# Side-chain changes in a minibinder against an ArsR/SmtB family regulator

Our target is a metalloregulator ArsR/SmtB family transcription factor from Eubacteriales.

Target sequence: MENKELTQEELDAIKNDTIDYKIVERLADIMKALSEPSRIQIIHALSLSEMCVTDLSYALNMTQPLVSHHLRILRNLGLVKYERDGKALIYSLDDEHVLMLYKQGLEHAKEKVQ

Starting binder sequence: GFEKIKEIIEGMTREEAAIYLAAWMYANDVGGEEEFWELGDKMDPLSDEDAVAFLEEFIEENQ

Predicted structure:
């Protein structure tokens, strides 16, 4: 490969390859929600098993109101879903894309921590 | 009492108010998880001051 400078045509192609800005904003919101350590811990727990608020509260040593608050935020962003089982709501990660996003972020974080 | 609650919540951010609402509902067995979601979603677009006012009104009406 010779000297790698982008041509004007290659630059124009990149310039024209845009993402719908609503998608950009939604992705930014998802990343901002994931910047909160308590929400990361909830996602990690849900990557291991589906759980209700009571079980998450125990597993993470967090109060139920705090867990419920964070689950609401995650649900509104489409990162978790729930299923009703009697009086309890059983939470899980929304889909495999969310699981893979978390796992890739976790793997990257592990490589950088001494 | 209620006057002490008003003092505690004064100056909270919107997020702090939403968490306090959830805590109050759980402590007083008021509503369920789905009702908390609806109330929390109503608070999200509010200013900090309006969210605190919303919280104060809810507690006053449900005490």
């Amino acid at each position: 490969m010779e000297n790698k400078e982008l041509t004007q045509e290659e630059l124009d192609a990149i310039k024209n390859d845009t993402i719908d800005y609503k998608i950009v904003e939604r992705l930014a919101d998802i990343m901002k929600a994931l910047s909160e350590p308590s929400r990361i811990q909830i996602i990690h727990a849900l990557s291991l098993s589906e759980m209700c608020v009571t079980d998450l509260s125990y597993a993470l040593n967090m109060t139920q109101p705090l867990v419920s608050h964070h689950l609401r935020i995650l649900r509104n962003l489409g990162l978790v879903k729930y299923e009703r089982d009697g009086k309890a709501l059983i939470y899980s990660l929304d889909d495999e894309h969310v699981l893979m996003l978390y796992k890739q972020g976790l793997e990257h974080a592990k490589e950088k921590v001494q | 009492g209620f006057e002490k609650i008003k003092e505690i919540i004064e100056g909270m951010t919107r997020e702090e108010a939403a968490i306090y609402l959830a805590a109050w509902m759980y402590a007083n067995d008021v509503g369920g998880e789905e009702e908390f979601w609806e109330l929390g979603d109503k608070m999200d677009p509010l200013s900090d001051e309006d969210a605190v006012a919303f919280l104060e009104e809810f507690i006053e009406e449900n005490q």

All the structures and binding outcomes here are computer predictions, not measurements.

## A18Q

With A18Q, in the binder's helix 2, predicted association with the target improves. Alanine only grazes the target's H69 and R72. Glutamine rests against H69, and binder E15 now does too, so the longer side chain probably helps enclose that histidine. This variant becomes the parent sequence, the design we build on and compare against.

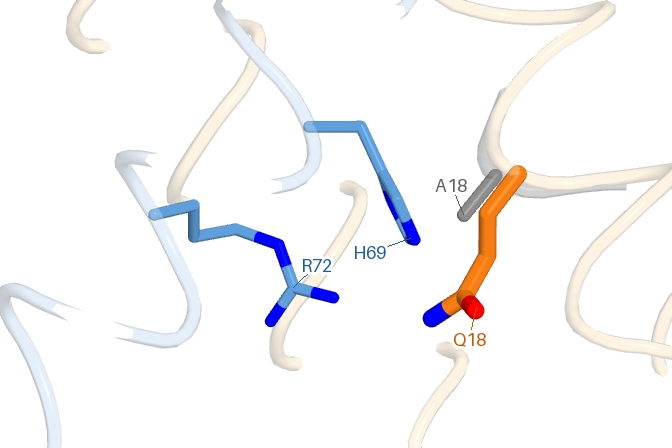
A18Q beside target H69 and R72, with the old side chain gray, the new one orange and target residues blue. Dashes in these pictures mark polar contacts in a single prediction; the text goes by what most predictions agree on, which may be fewer bonds.

## W24F

The predicted effect of W24F on binding is neutral. Neither ring at this helix 2 position keeps a lasting contact with the target, which may be why the swap matters little. We keep W24.

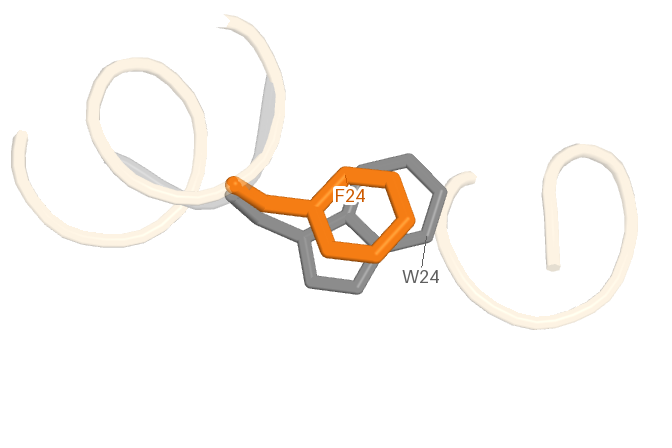
W24F, with no target residue close enough to draw.

## Y26L

After Y26L, also in helix 2, modelled binding remains comparable. Leucine lies against target Q64 and P65 just as tyrosine does, although binder I19 loses touch with target L66. The aromatic ring appears dispensable, but with nothing gained, Y26 stays.

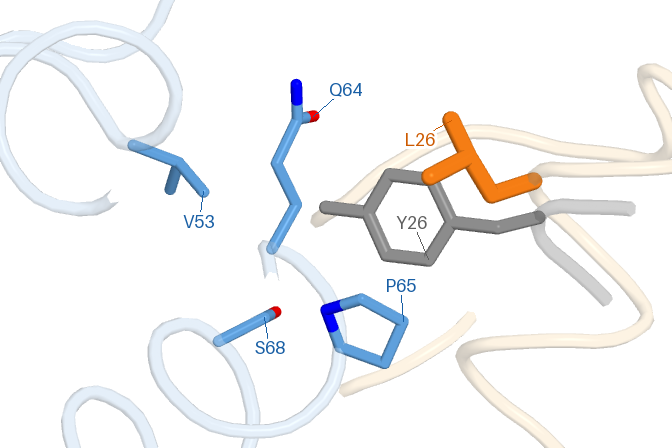
Y26L with target V53, Q64, P65 and S68.

## Q18W

Next, Q18W: a large predicted regression from the parent sequence. Glutamine sits against target H69, whereas with tryptophan the binder cannot be placed reliably. The bulky ring may not fit there, though we have no trustworthy contacts to check. Q18 stays.

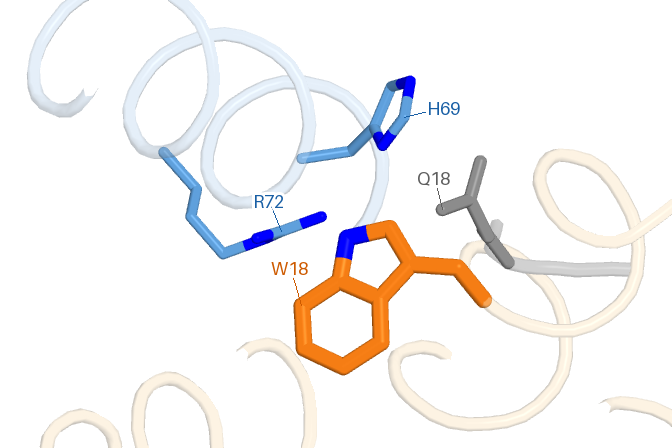
Q18W near target H69 and R72.

## Y26V

The binder bearing Y26V is expected to stick far worse than the parent sequence. Tyrosine covers target Q64 and P65, while valine merely brushes P65. Since leucine is tolerated, the likely problem is reach: valine is hydrophobic too, but shorter. We keep the tyrosine.

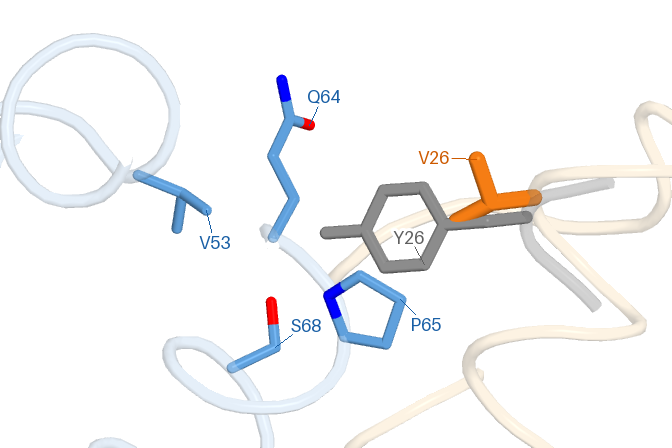
Y26V with target V53, Q64, P65 and S68.

## G40V

The G40V variant, in helix 3, is a far weaker predicted binder, and we drop it. Glycine just skims target R72, and valine leaves no dependable model of the complex. Having no side chain, glycine plausibly makes room for that arginine.

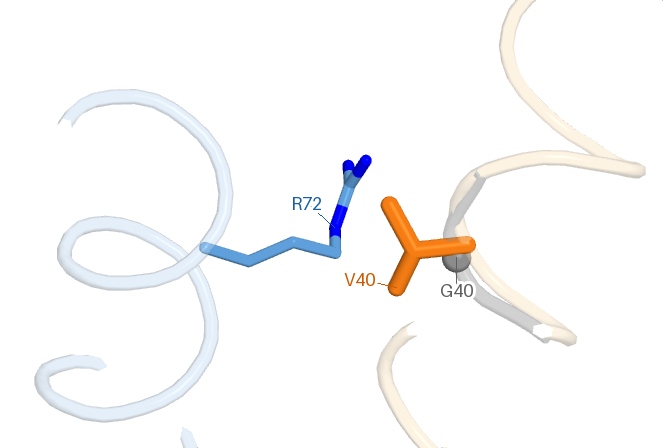
G40V laid onto the earlier design's pose, beside target R72.

## E33V

With E33V, computed association deteriorates. The helix 3 glutamate leans on the target's strand residues L89 and Y91 and hydrogen-bonds to Y91. Valine retains only L89, and binder E15 also stops packing against target H69. A short, nonpolar side chain cannot supply that hydrogen bond, which probably contributes. E33 stays.

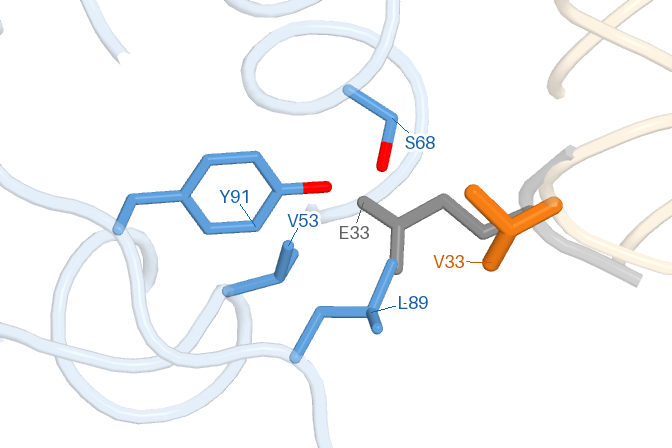
E33V among target V53, S68, L89 and Y91.

## D41Y

The effect of D41Y, judged against the parent sequence, is a reduction in predicted binding. This helix 3 aspartate forms a salt bridge with target R72 and a hydrogen bond with N76. Tyrosine lies against both and hydrogen-bonds to target R75, but that apparently cannot replace the charge pairing. We keep D41.

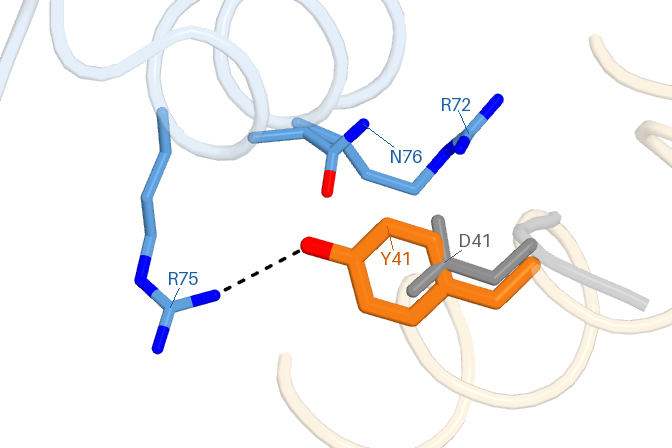
D41Y with target R72, R75 and N76.

## A23W

Modelled binding deteriorates after A23W. Alanine in helix 2 sits snugly against target P65. Tryptophan, for all its size, hardly meets the proline, and binder E15 loses its packing against target H69. This close approach seems to suit a small residue, so A23 remains.

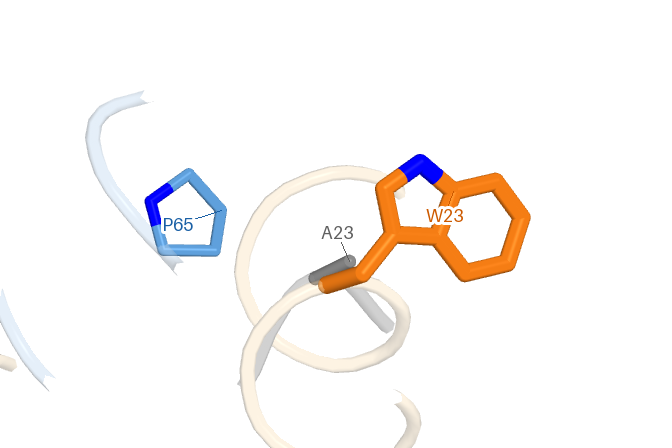
A23W beside target P65.

## F36M

Now F36M, in helix 3: a predicted improvement on the parent sequence. Both side chains make only glancing contact with target S68 and R72, so the local contacts do not explain it. Elsewhere, binder E33 picks up target V53, while binder I19 lets go of target L66. Perhaps flexible methionine lets the helices settle differently. We carry F36M forward with A18Q.

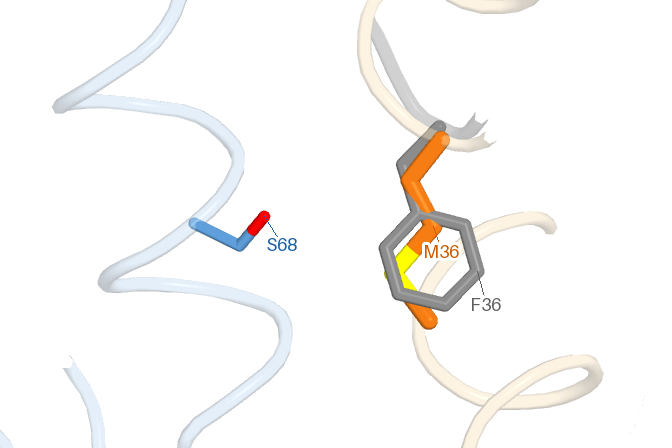
F36M near target S68.

## D44N

The binder bearing D44N is predicted to stick less well than the parent sequence. Asparagine keeps the shape of this helix 3 aspartate but removes its charge, and the salt bridge to target R72 becomes a hydrogen bond. Binder D41 gains packing against R72, while binder E33 loses packing against target Y91. The charge seems to matter, and D44 stays.

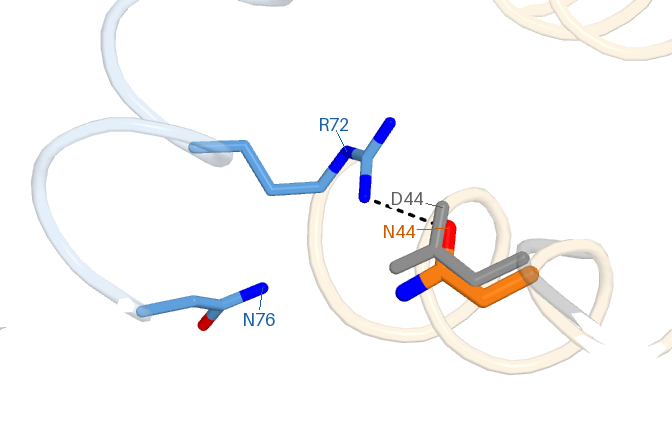
D44N with target R72 and N76.

## A22W

The A22W variant is computed to be a far weaker binder. Alanine, in helix 2, rests on target P65, and tryptophan extends to H69 and R72 as well. Binder Y26 gains a hydrogen bond to target S68, but binder Q18 comes off H69, and binder D41 loses a salt bridge to target R75. The added bulk probably displaces better interactions than it creates. We keep A22.

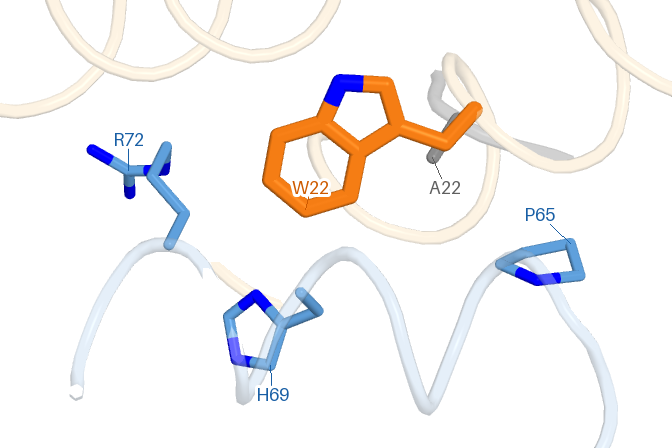
A22W with target P65, H69 and R72.

## E15H

With E15H, in helix 2, predicted association deteriorates sharply. Histidine, like glutamate, lies against target H69 and hydrogen-bonds to it, so the contacts leave this loss unexplained. Glutamate's charge or geometry may suit the site better. E15 stays.

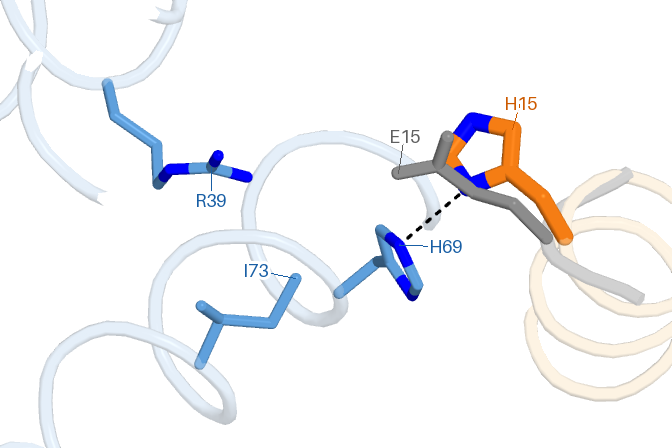
E15H with target R39, H69 and I73.

## I19F

The effect of I19F on modelled binding is a large reduction. Isoleucine in helix 2 presses against target H69, whereas phenylalanine meets P65 and L66 instead. Binder Q18 also loses H69, although binder Y26 gains target S68. Uncovering the histidine is the likely cost, and we retain I19.

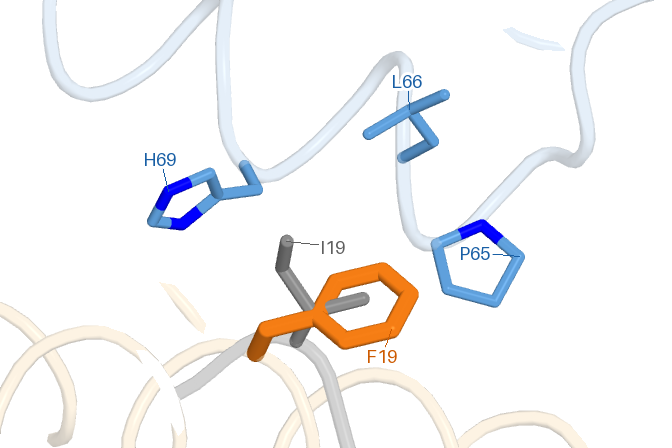
I19F with target P65, L66 and H69.

## D41V

Predicted binding falls steeply after D41V. In the current parent sequence, aspartate pairs with target R72 and R75 and hydrogen-bonds to N76. Valine's side chain can do none of this, and no credible bound arrangement emerges. Together with D41Y, this suggests the site wants a negative charge, so D41 stays.

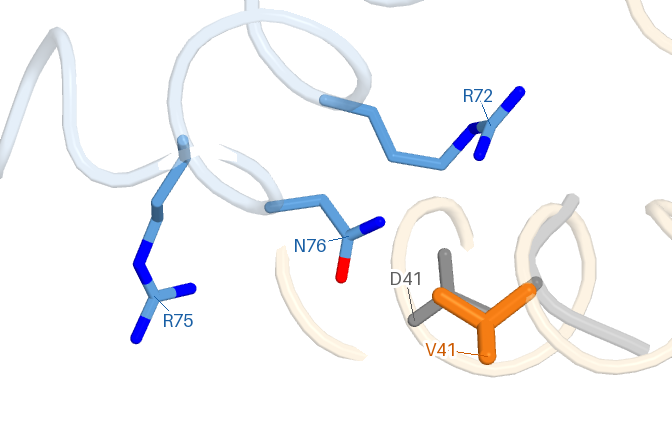
D41V near target R72, R75 and N76.

## E33K

Now consider E33K: a large regression in computed binding. Glutamate contacts target V53, L89 and Y91, hydrogen-bonding to the tyrosine, while lysine holds only L89.

The disturbance spreads. Binder A22 leaves target P65, and binder E34 and D41 lose their salt bridges to target R84 and R75, respectively. New contacts appear, from binder E15 to target R39, binder I19 to target L66, and binder W37 to the backbone of target S68, but they do not compensate. A positive charge may unsettle the docking on this arginine-rich surface. We keep E33.

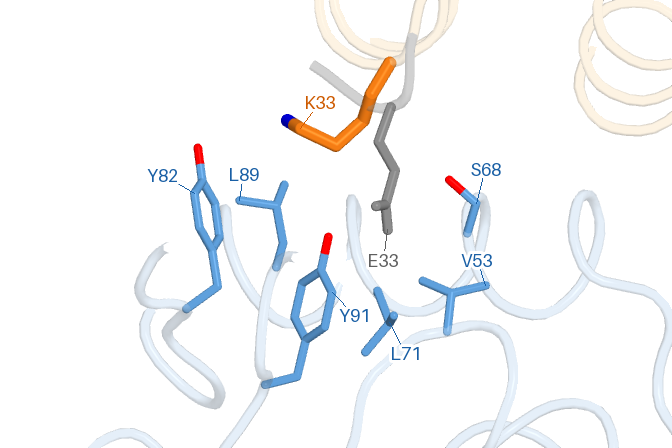
E33K among target V53, S68, L71, Y82, L89 and Y91.

## W37F

The binder bearing W37F is expected to stick better than the parent sequence. Tryptophan in helix 3 nestles among target R72, R75, Y82, L89 and Y91. Phenylalanine trades L89 for L71 and keeps the rest. Binder E34 gains packing against target Y82, while binder E33 loses it against Y91. The smaller ring may seat more comfortably between the target's helix and strands. This change joins the parent sequence.

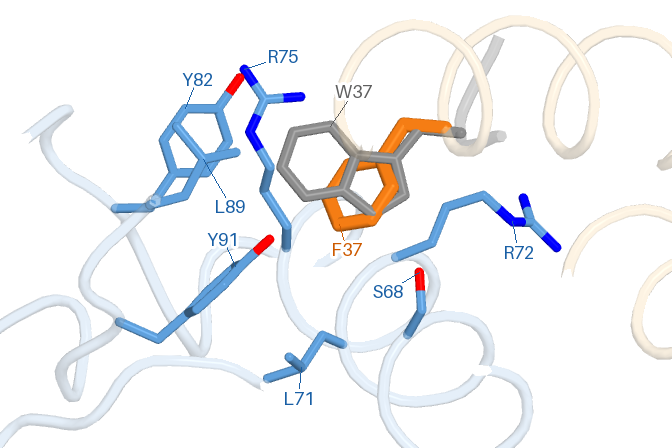
W37F among target S68, L71, R72, R75, Y82, L89 and Y91.

## E15K

The E15K variant is a weaker predicted binder than the parent sequence. Glutamate's hydrogen bond and packing with target H69 give way to faint contact with target E36 and H69. That loss may contribute, but histidine keeps those interactions and suffers a larger drop, so neither contacts nor charge alone explain this position. E15 stays.

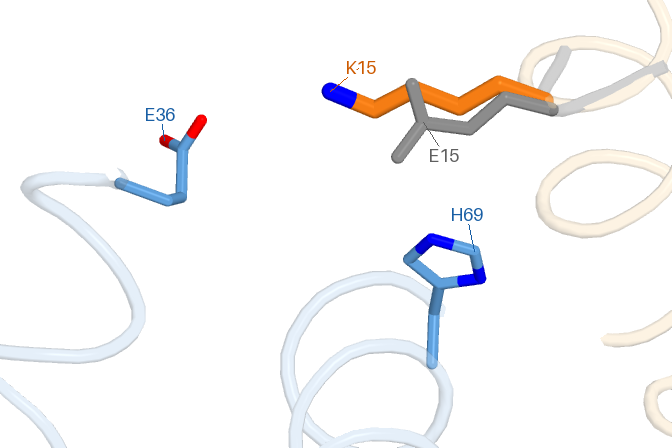
E15K beside target E36 and H69.

## What this target wants from a binder

The best design overall carries A18Q, F36M and W37F. It is predicted to bind far better than the starting design, with a confidently modelled interface.

Final binder sequence: GFEKIKEIIEGMTREEAQIYLAAWMYANDVGGEEEMFELGDKMDPLSDEDAVAFLEEFIEENQ

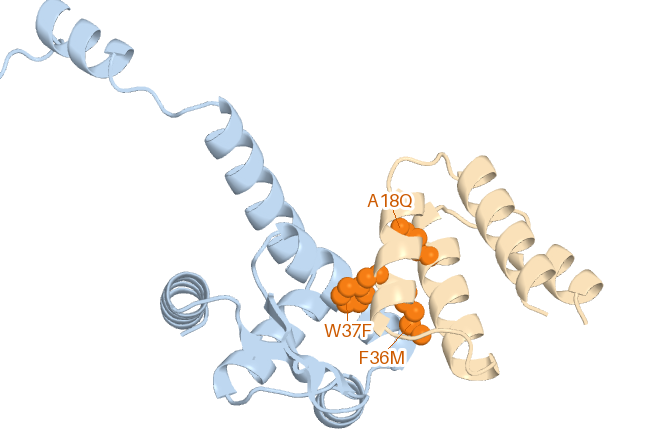
The final complex, with the target pale blue, the binder pale orange and the side chains changed by A18Q, F36M and W37F as orange spheres.

On binder helix 2, the predictions favor surrounding target H69 with glutamate at 15, glutamine at 18 and isoleucine at 19. Against target P65, they favor small alanines at 22 and 23. Position 26 needs enough length to cover target Q64 and P65, which tyrosine or leucine provides.

On helix 3, they favor phenylalanine at 37, set between the target's helix and strands and flanked by acidic residues. Binder E33 hydrogen-bonds to target Y91, and binder D41 and D44 pair with target R72. Binder E34 pairs with target R84, though no variant tests that position. Methionine is preferred to phenylalanine at 36, and glycine to valine at 40, despite little direct contact at either.

The predictions argue against tryptophan at 18, 22 or 23, phenylalanine at 19, valine at 26, and giving up the acids at 15, 33, 41 or 44. Overall, they favor closely fitting side chains around the target's histidine and proline, with negative charges facing its arginines.